# Nanobody variants against an Aeromicrobium DUF2188 domain-containing protein

Target sequence: MHDAVPAPSDEVETYPRHGLWHNRLIASDGGFLGTHTTRDEAVAAGRDEARWRRVPHVVREVDGSTQRRILDDA

Starting nanobody, numbered sequentially along the chain: DVQLVESGGGLVQAGGSLGLSCAASGTISKNNLMGWYRQAPGKQREMVATSVNGDRTIYADSAKGRFTISRDNAKNTVYLQMNSLKPEDTAVYYCNYLSFSGYVEPKDYWGQGTQVTVSS

Backbone model:
Amino acid sequence: MHDAVPAPSDEVETYPRHGLWHNRLIASDGGFLGTHTTRDEAVAAGRDEARWRRVPHVVREVDGSTQRRILDDA
Amino acid sequence: DVQLVESGGGLVQAGGSLGLSCAASGTISKNNLMGWYRQAPGKQREMVATSVNGDRTIYADSAKGRFTISRDNAKNTVYLQMNSLKPEDTAVYYCNYLSFSGYVEPKDYWGQGTQVTVSS
């Protein structure tokens, strides 16, 4: 049973590394969430994880810049 | 700090087999990813096979059906069994260890590489 409220700095990050795309939970008990061969699959999975966990979703681009997505406005 | 020791490279005839190993030592994280990459002359380094926490494996299309990654968690060692080798598999093969936990940025470590040469 997970009753804890996320810390303000907790987030899910999607990022590229050496030809793969990864999701990680940035939190005190954080770690790998998944690995994918394409950005689109990784972003979709990371968005779902972030929504379930009620934390921001951050996507780090190949050039090191980041996009922050907290809500889906579609 | 993590140190990686690779072994198993060499010269083999086309159609042959070769096994690589990579042992990780030092500060081993609970959550990590170990894998094999390769770089042929004049080409970019590419993923060959990856073991995610020992639960899931990912293979490049060029490796599927011919290469098998496996992992011994007790020894923190990853293996790559390469079968049906082709001259196109000639490359330096690198072991990669990627770790992170908590708020720490992901950090990867690389071995020095082991040469695999497949003669026709």
């Amino acid at each position: 049973m997970h009753d804890a409220v996320p810390a303000p700095s907790d987030e899910v990050e999607t990022y590229p590394r050496h030809g793969l795309w990864h999701n990680r939970l940035i939190a005190s008990d954080g770690g790998f969430l998944g690995t994918h061969t394409t950005r689109d699959e990784a972003v979709a999975a990371g968005r779902d994880e972030a929504r379930w966990r009620r934390v921001p979703h951050v996507v780090r681009e190949v050039d090191g810049s980041t996009q922050r997505r907290i809500l889906d406005d579609a | 700090d993590v140190q990686l020791v690779e072994s198993g490279g060499g010269l083999v005839q086309a159609g042959g087999s070769l096994g690589l190993s990579c042992a990780a030592s030092g500060t081993i994280s609970k959550n990590n990813l170990m894998g094999w990459y390769r770089q042929a002359p004049g080409k970019q380094r590419e993923m060959v096979a990856t073991s995610v926490n020992g639960d899931r494996t990912i293979y490049a299309d060029s490796a599927k059906g011919r290469f098998t990654i496996s992992r011994d968690n007790a020894k923190n060692t990853v293996y790559l069994q390469m079968n049906s080798l082709k001259p196109e598999d000639t490359a330096v093969y690198y072991c990669n260890y990627l770790s992170f936990s908590g708020y720490v940025e992901p950090k990867d470590y690389w071995g020095q590489g082991t040469q695999v040469t497949v003669s026709s």

All structures and outcomes here came from computational prediction, not from measurement.

## 1. I58->L

The binder's I58, in CDR2, rested against target T35. Replacing it with leucine left predicted affinity about the same, and the starting design remained the running best. Leucine reached target T37 as well as T35, while binder G102 lost its backbone hydrogen bond to target G30. Either aliphatic isomer seemed to suit this threonine surface.

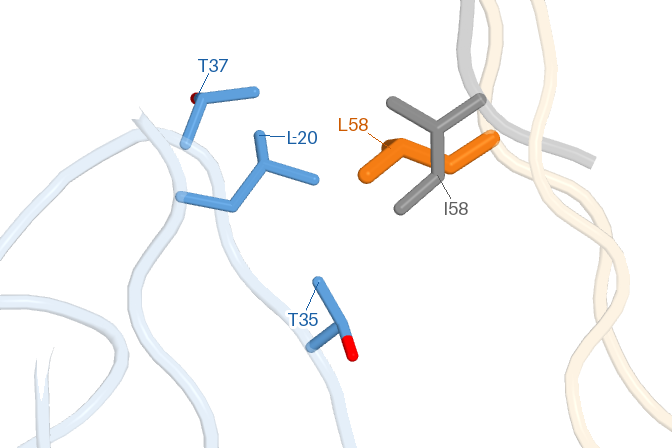
I58->L near target L20, T35 and T37, with the old side chain gray, the new one orange and target residues blue. Each close-up shows one of several predicted models, with close polar atoms joined by dashes; a bond that most other predictions lack is treated as absent in the text.

## 2. N53->S and N96->K

N53 in CDR2 grazed target F32, and N96 in CDR3 grazed target H18. Together the replacements gave a predicted gain, and this variant became the running best. S53 had no consistent contact, and K96 only brushed target R17 and H18. Such faint contacts did not explain the gain, and neither replacement could be credited alone.

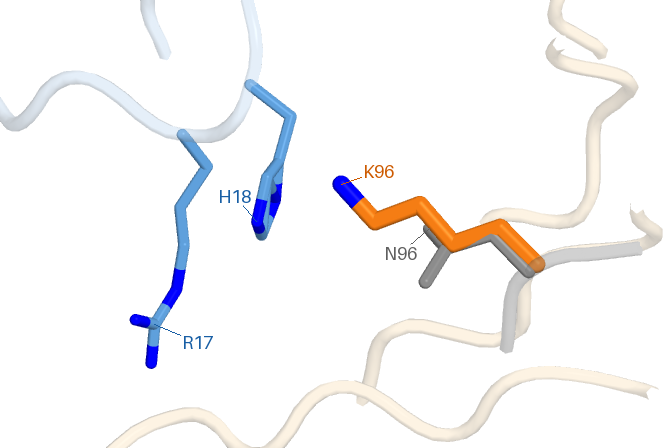
N96->K beside target R17 and H18.

## 3. F100->V

In the running best, the ring of CDR3 residue F100 lay against target G31 and F32. Predicted affinity increased with valine, which was carried forward. V100 kept those contacts and also met target R24, although binder P106 lost a backbone hydrogen bond to target R17. A short, branched side chain may have let the loop settle more closely against the target strands.

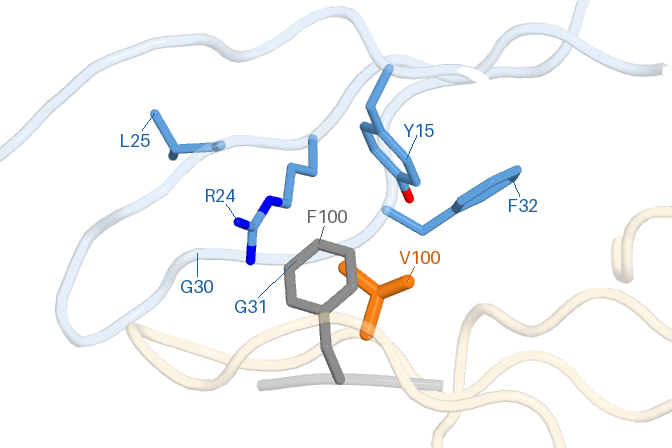
F100->V among target Y15, R24, G31 and F32.

## 4. V52->L and R56->H

Both positions were in CDR2, where V52 contacted target F32 and R56 lightly touched target T35 and H36. The pair brought a large predicted loss and was discarded. The variant could not be placed reliably on the target, so its contacts were unknown. Leucine may have crowded target F32, or histidine may have fitted poorly near target T35, but the effects could not be separated.

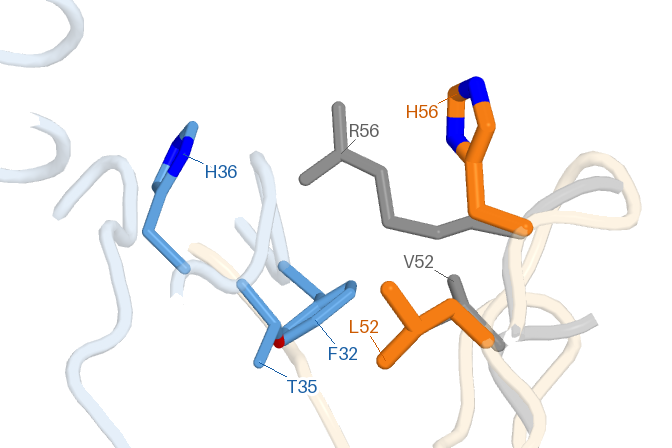
V52->L and R56->H laid onto the earlier design's pose, near target F32, T35 and H36.

## 5. Y103->V and D108->Q

In CDR3, Y103 lay along target I26, A27 and S28 and hydrogen-bonded to target D10 and the S28 backbone. D108 leaned on target R17, formed a salt bridge with it and hydrogen-bonded to target H18. Predicted affinity decreased sharply, and neither replacement was kept. No dependable binding arrangement emerged. Neutral glutamine cannot form a salt bridge, which offered a plausible cause, though valine could also have contributed.

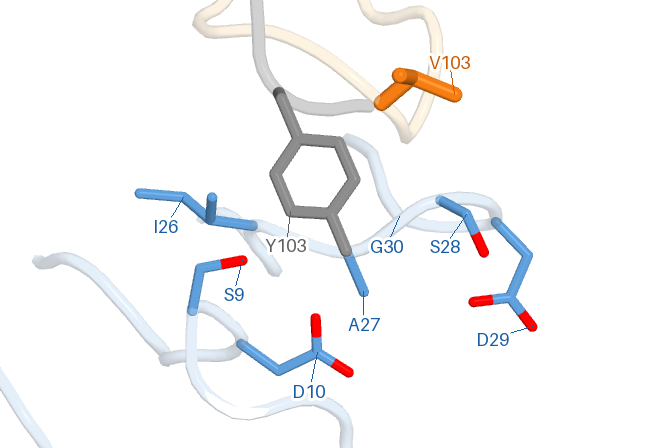
Y103->V laid onto the earlier design's pose, near target D10, I26, A27 and S28.

## 6. L98->H

L98 in CDR3 sat against target H22. Histidine produced a large predicted loss, leaving the running best as it was. The modelled complex was too uncertain to show new contacts. A rigid, polar ring may have been a poor substitute for leucine's flexible, nonpolar surface.

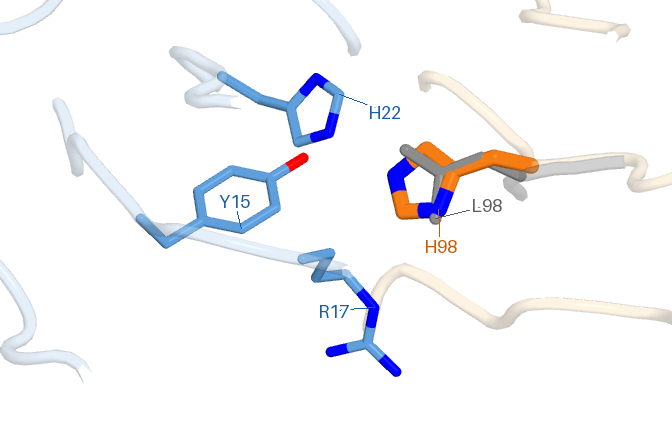
L98->H laid onto the earlier design's pose, near target Y15, R17 and H22.

## 7. E105->P

The CDR3 residue E105 formed salt bridges with target R24 and R60, while lying close to the like-charged target E13. With proline, predicted affinity decreased steeply, and the variant was dropped.

P105 merely skimmed target R24, and contacts shifted elsewhere. Binder S101 and G102 gained backbone hydrogen bonds to target R24, and binder N31 met target G31. However, binder L98 left target H22, and binder G102 and Y103 lost their hydrogen bonds to target G30 and S28. Removing the acid from the arginines probably cost more than any relief from repulsion, and proline may also have distorted the loop.

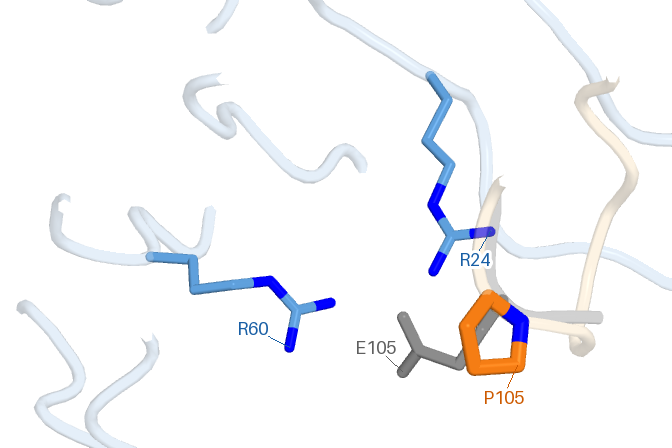
E105->P beside target R24 and R60.

## 8. V100->L

The binder's V100 nestled against target R24, G31 and F32. Lengthening it to leucine caused a large predicted loss, so valine stayed. No trustworthy placement of the binder was found. Since valine had also outperformed phenylalanine, the site appeared to prefer a compact side chain, although size alone did not explain why leucine fared so badly.

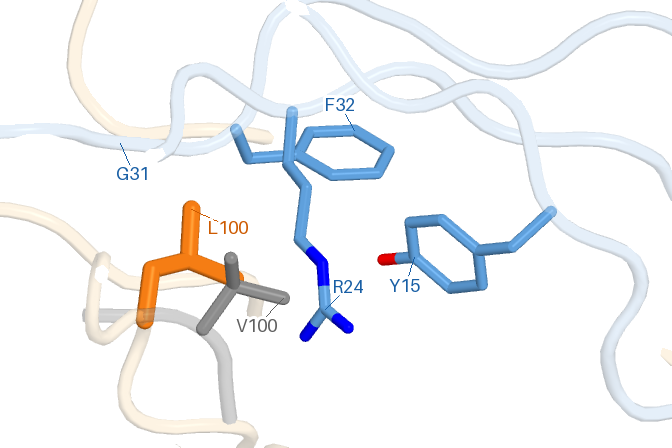
V100->L with target Y15, R24, G31 and F32.

## 9. R56->K and S101->D

R56 in CDR2 made only glancing contact with target T35 and H36, as did S101 in CDR3 with target G30 and G31. Predicted affinity decreased greatly, and the running best was unchanged. The position of the binder became uncertain. Lysine preserved the positive charge, whereas aspartate added a negative one near the target's glycine backbone, where it might have been costly to shed water. The pair did not establish which was responsible.

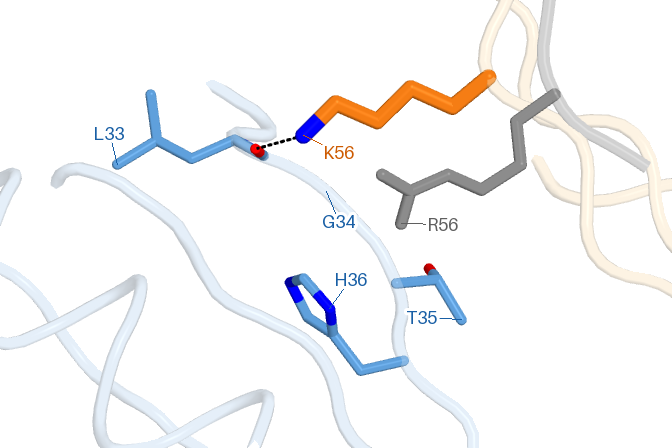
R56->K near target L33, G34, T35 and H36.

## 10. L33->P

The binder's L33, in CDR1, touched target F32 and T35. Proline yielded a predicted gain and joined the running best. P33 retained only the contact with target F32, but binder L98 now reached target R17 and binder Y103 reached target P8. Proline restricts the backbone and sits well against aromatic rings, so it may have steadied CDR1 beside target F32 and helped CDR3 to seat.

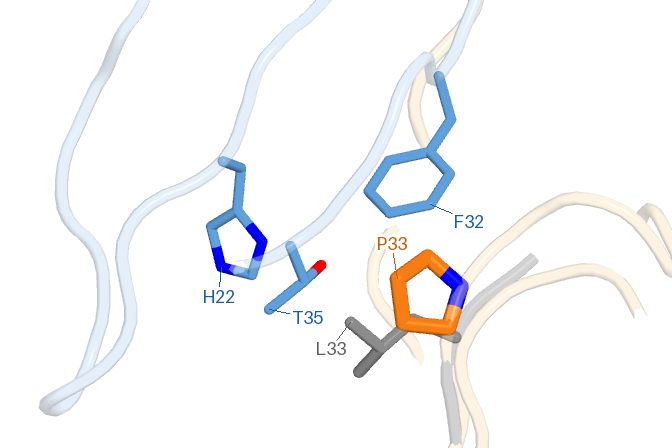
L33->P near target H22, F32 and T35.

## 11. Y103->A

Binder Y103 now covered target P8, I26, A27 and S28, with a hydrogen bond to the S28 backbone. Trimming it to alanine made no appreciable difference to predicted affinity, and tyrosine was retained. A103 gave up those side-chain contacts and formed a backbone-to-backbone hydrogen bond with target A27. The ring was apparently dispensable, perhaps because that bond compensated. This pointed toward D108->Q as the cause of the loss in variant 5, without proving it.

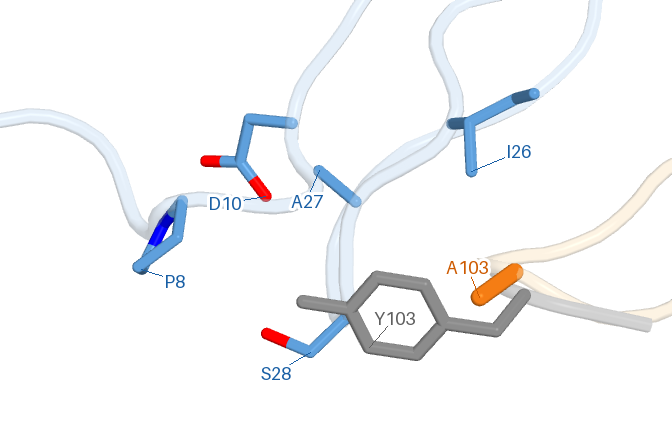
Y103->A near target P8, D10, I26, A27 and S28.

## 12. S53->K and R56->S

In CDR2, S53 brushed target F32, and R56 hydrogen-bonded to the backbone of target T35. Predicted affinity held roughly steady, so the running best stood. K53 lay against target F32, S56 had no lasting contact, and binder Y103 moved off target P8. Either the arginine's hydrogen bond mattered little, or the lysine's contact offset its loss.

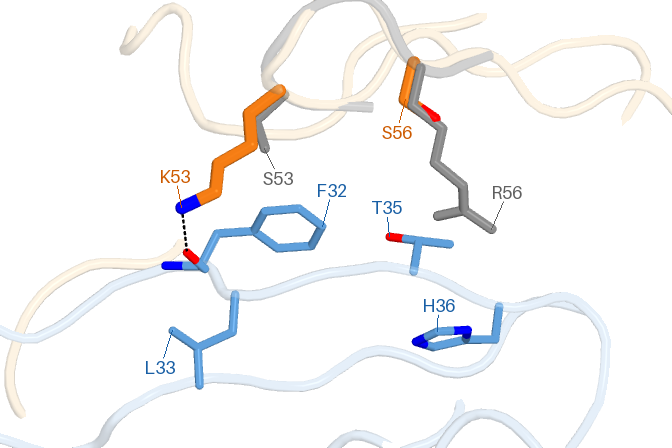
S53->K and R56->S near target F32, L33, T35 and H36.

## 13. L98->F and V100->F

In CDR3, L98 contacted target R17 and H22, and V100 contacted target R24, G31 and F32. The result was a large predicted loss, and both replacements were set aside. F98 kept target H22 but lost R17, while F100 touched the same residues as valine had. Added bulk may have strained the fit. Phenylalanine had already been less favorable at position 100, so the loss could not be assigned to F98 alone.

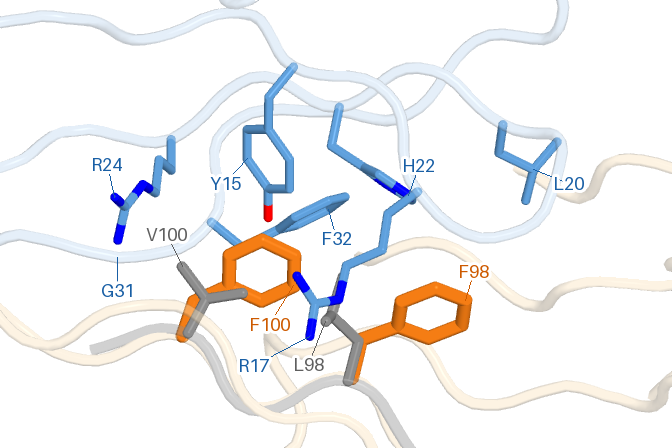
V100->F and L98->F among target R17, H22, R24, G31 and F32.

## 14. P33->V

The binder's P33 rested on target F32. Predicted affinity decreased markedly with valine, and proline remained. V33 still met target F32, but binder V52 lost contact with target T35, a small change for so large an effect. With both leucine and valine trailing proline, its backbone constraint or ring shape seemed more important than hydrophobic contact alone.

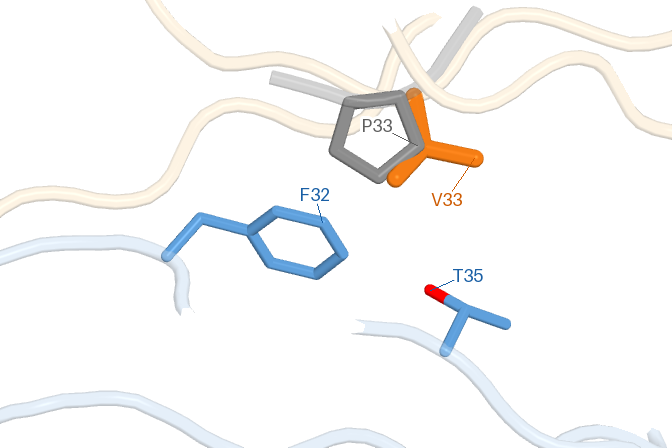
P33->V beside target F32 and T35.

## 15. L98->Y

Binder L98 lay against target R17 and H22. A large predicted loss followed its replacement by tyrosine, which was not adopted. Y98 kept those contacts and both touched and hydrogen-bonded to target Y15, while binder D108 gained packing against target H18. Elsewhere, binder T50 left target L20, binder Y103 left target P8, and binder E105 lost its salt bridge to target R60. The ring probably made its own contacts at the expense of the wider fit, consistent with the poor showing of every ring tried here.

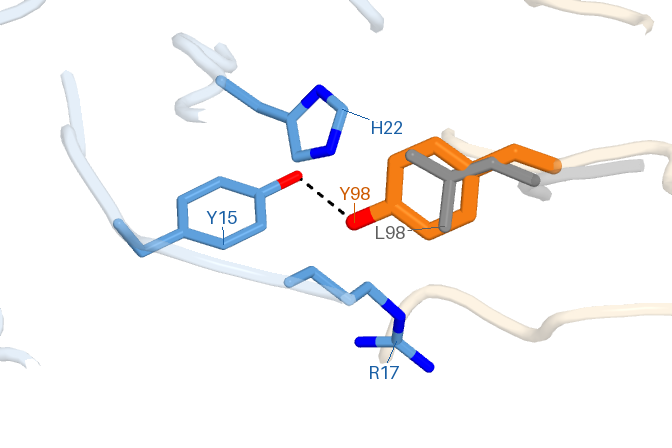
L98->Y among target Y15, R17 and H22.

## 16. Y103->F

Binder Y103 spanned target P8, I26, A27 and S28 and hydrogen-bonded to the S28 backbone. Removing its hydroxyl left predicted affinity essentially unchanged, and the running best kept tyrosine. F103 stayed against target I26, A27 and S28 without the hydrogen bond or the P8 contact. As with alanine, this suggested that the tyrosine's specific contacts added little.

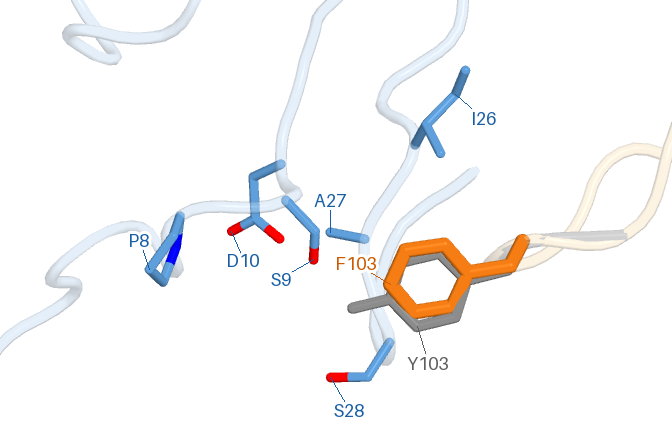
Y103->F near target P8, D10, I26, A27 and S28.

## 17. T50->K

T50 in CDR2 abutted target L20. Lysine led to a large predicted loss and was rejected. The prediction did not settle on a reliable complex. A long, charged side chain was probably hard to accommodate against this nonpolar leucine, where the small threonine had fitted.

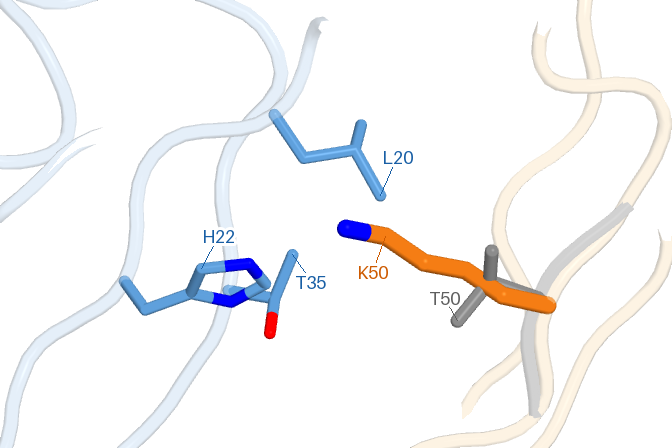
T50->K laid onto the earlier design's pose, near target L20, H22 and T35.

## 18. G102->H

G102 in CDR3 shared a backbone-to-backbone hydrogen bond with target G30. Predicted affinity decreased substantially with histidine, so glycine was kept. H102 touched target A27, S28 and G30, but the hydrogen bond disappeared, and binder V100 and Y103 lost target G31 and P8, respectively. That bond had also vanished in variant 1 at no clear cost, so the likelier problem was a side chain disturbing a close approach that glycine allowed.

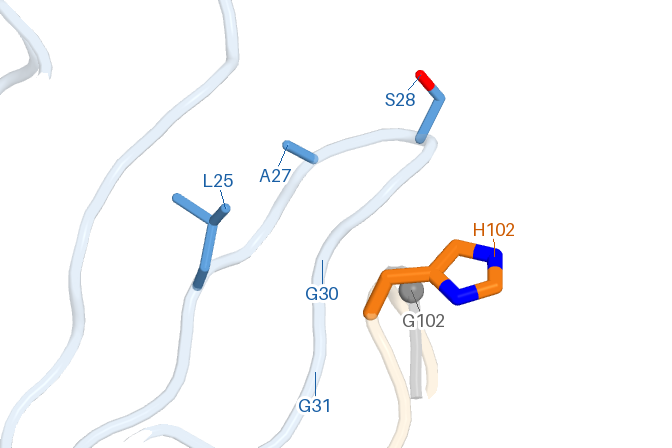
G102->H near target A27, S28, G30 and G31.

## 19. P106->Y

P106 in CDR3 was tucked against target Y15 and R24. Tyrosine gave a large predicted loss, and the running best did not change. No credible binding geometry was obtained. The replacement added bulk and removed a backbone constraint next to the binder's E105, and either could have unsettled the loop.

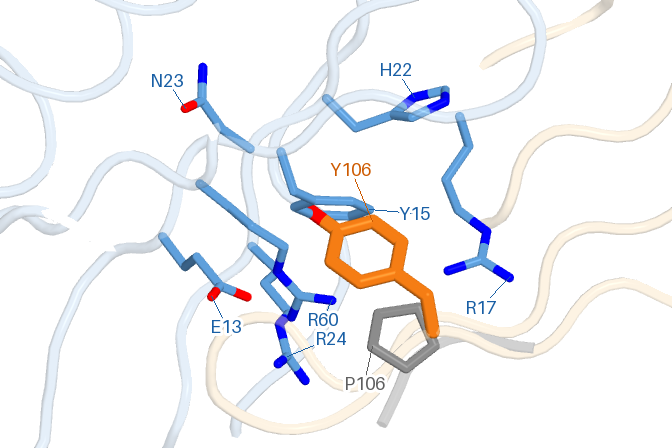
P106->Y laid onto the earlier design's pose, near target Y15, R17, R24 and R60.

## The final design and what the predictions favor

The best design overall was variant 10, carrying L33->P, N53->S, N96->K and F100->V. Its predicted affinity was far higher than that of the start, and its interface was modelled with confidence.

Final sequence: DVQLVESGGGLVQAGGSLGLSCAASGTISKNNPMGWYRQAPGKQREMVATSVSGDRTIYADSAKGRFTISRDNAKNTVYLQMNSLKPEDTAVYYCKYLSVSGYVEPKDYWGQGTQVTVSS

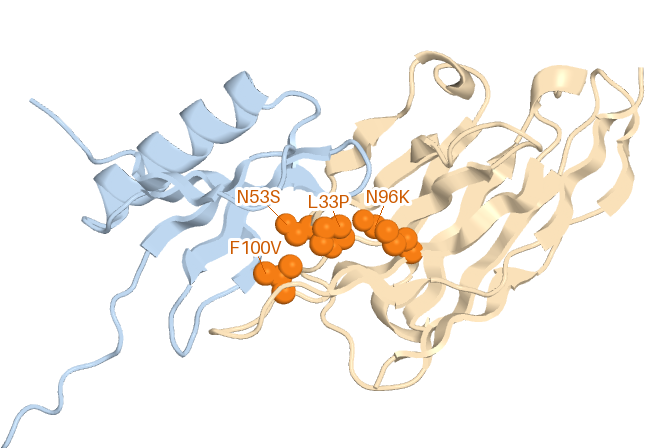
The whole final complex, with the target pale blue, the binder pale orange and side chains that differ from the start as orange spheres.

The predictions favored a closely fitting CDR3 with compact nonpolar side chains: L98 against target R17 and H22, V100 against target R24, G31 and F32, and P106 against target Y15 and R24. They also favored G102 beside target G30 and acids facing the target's arginines, with E105 at R24 and R60 and, less certainly, D108 at R17.

Outside CDR3, the preferred residues were proline at binder position 33 against target F32 and threonine at 50 against target L20. Framework residues Y37 and W110 met target H18, and framework M47 met target L20, but these were never varied. Binder position 58 tolerated leucine, and 103 tolerated alanine or phenylalanine.

The changes to avoid, according to the predictions, were rings at binder position 98, larger side chains at 100, 102 or 106, lysine at 50, and giving up P33 or E105. Extra contacts at one residue were no guarantee of a predicted gain, especially when they displaced contacts elsewhere.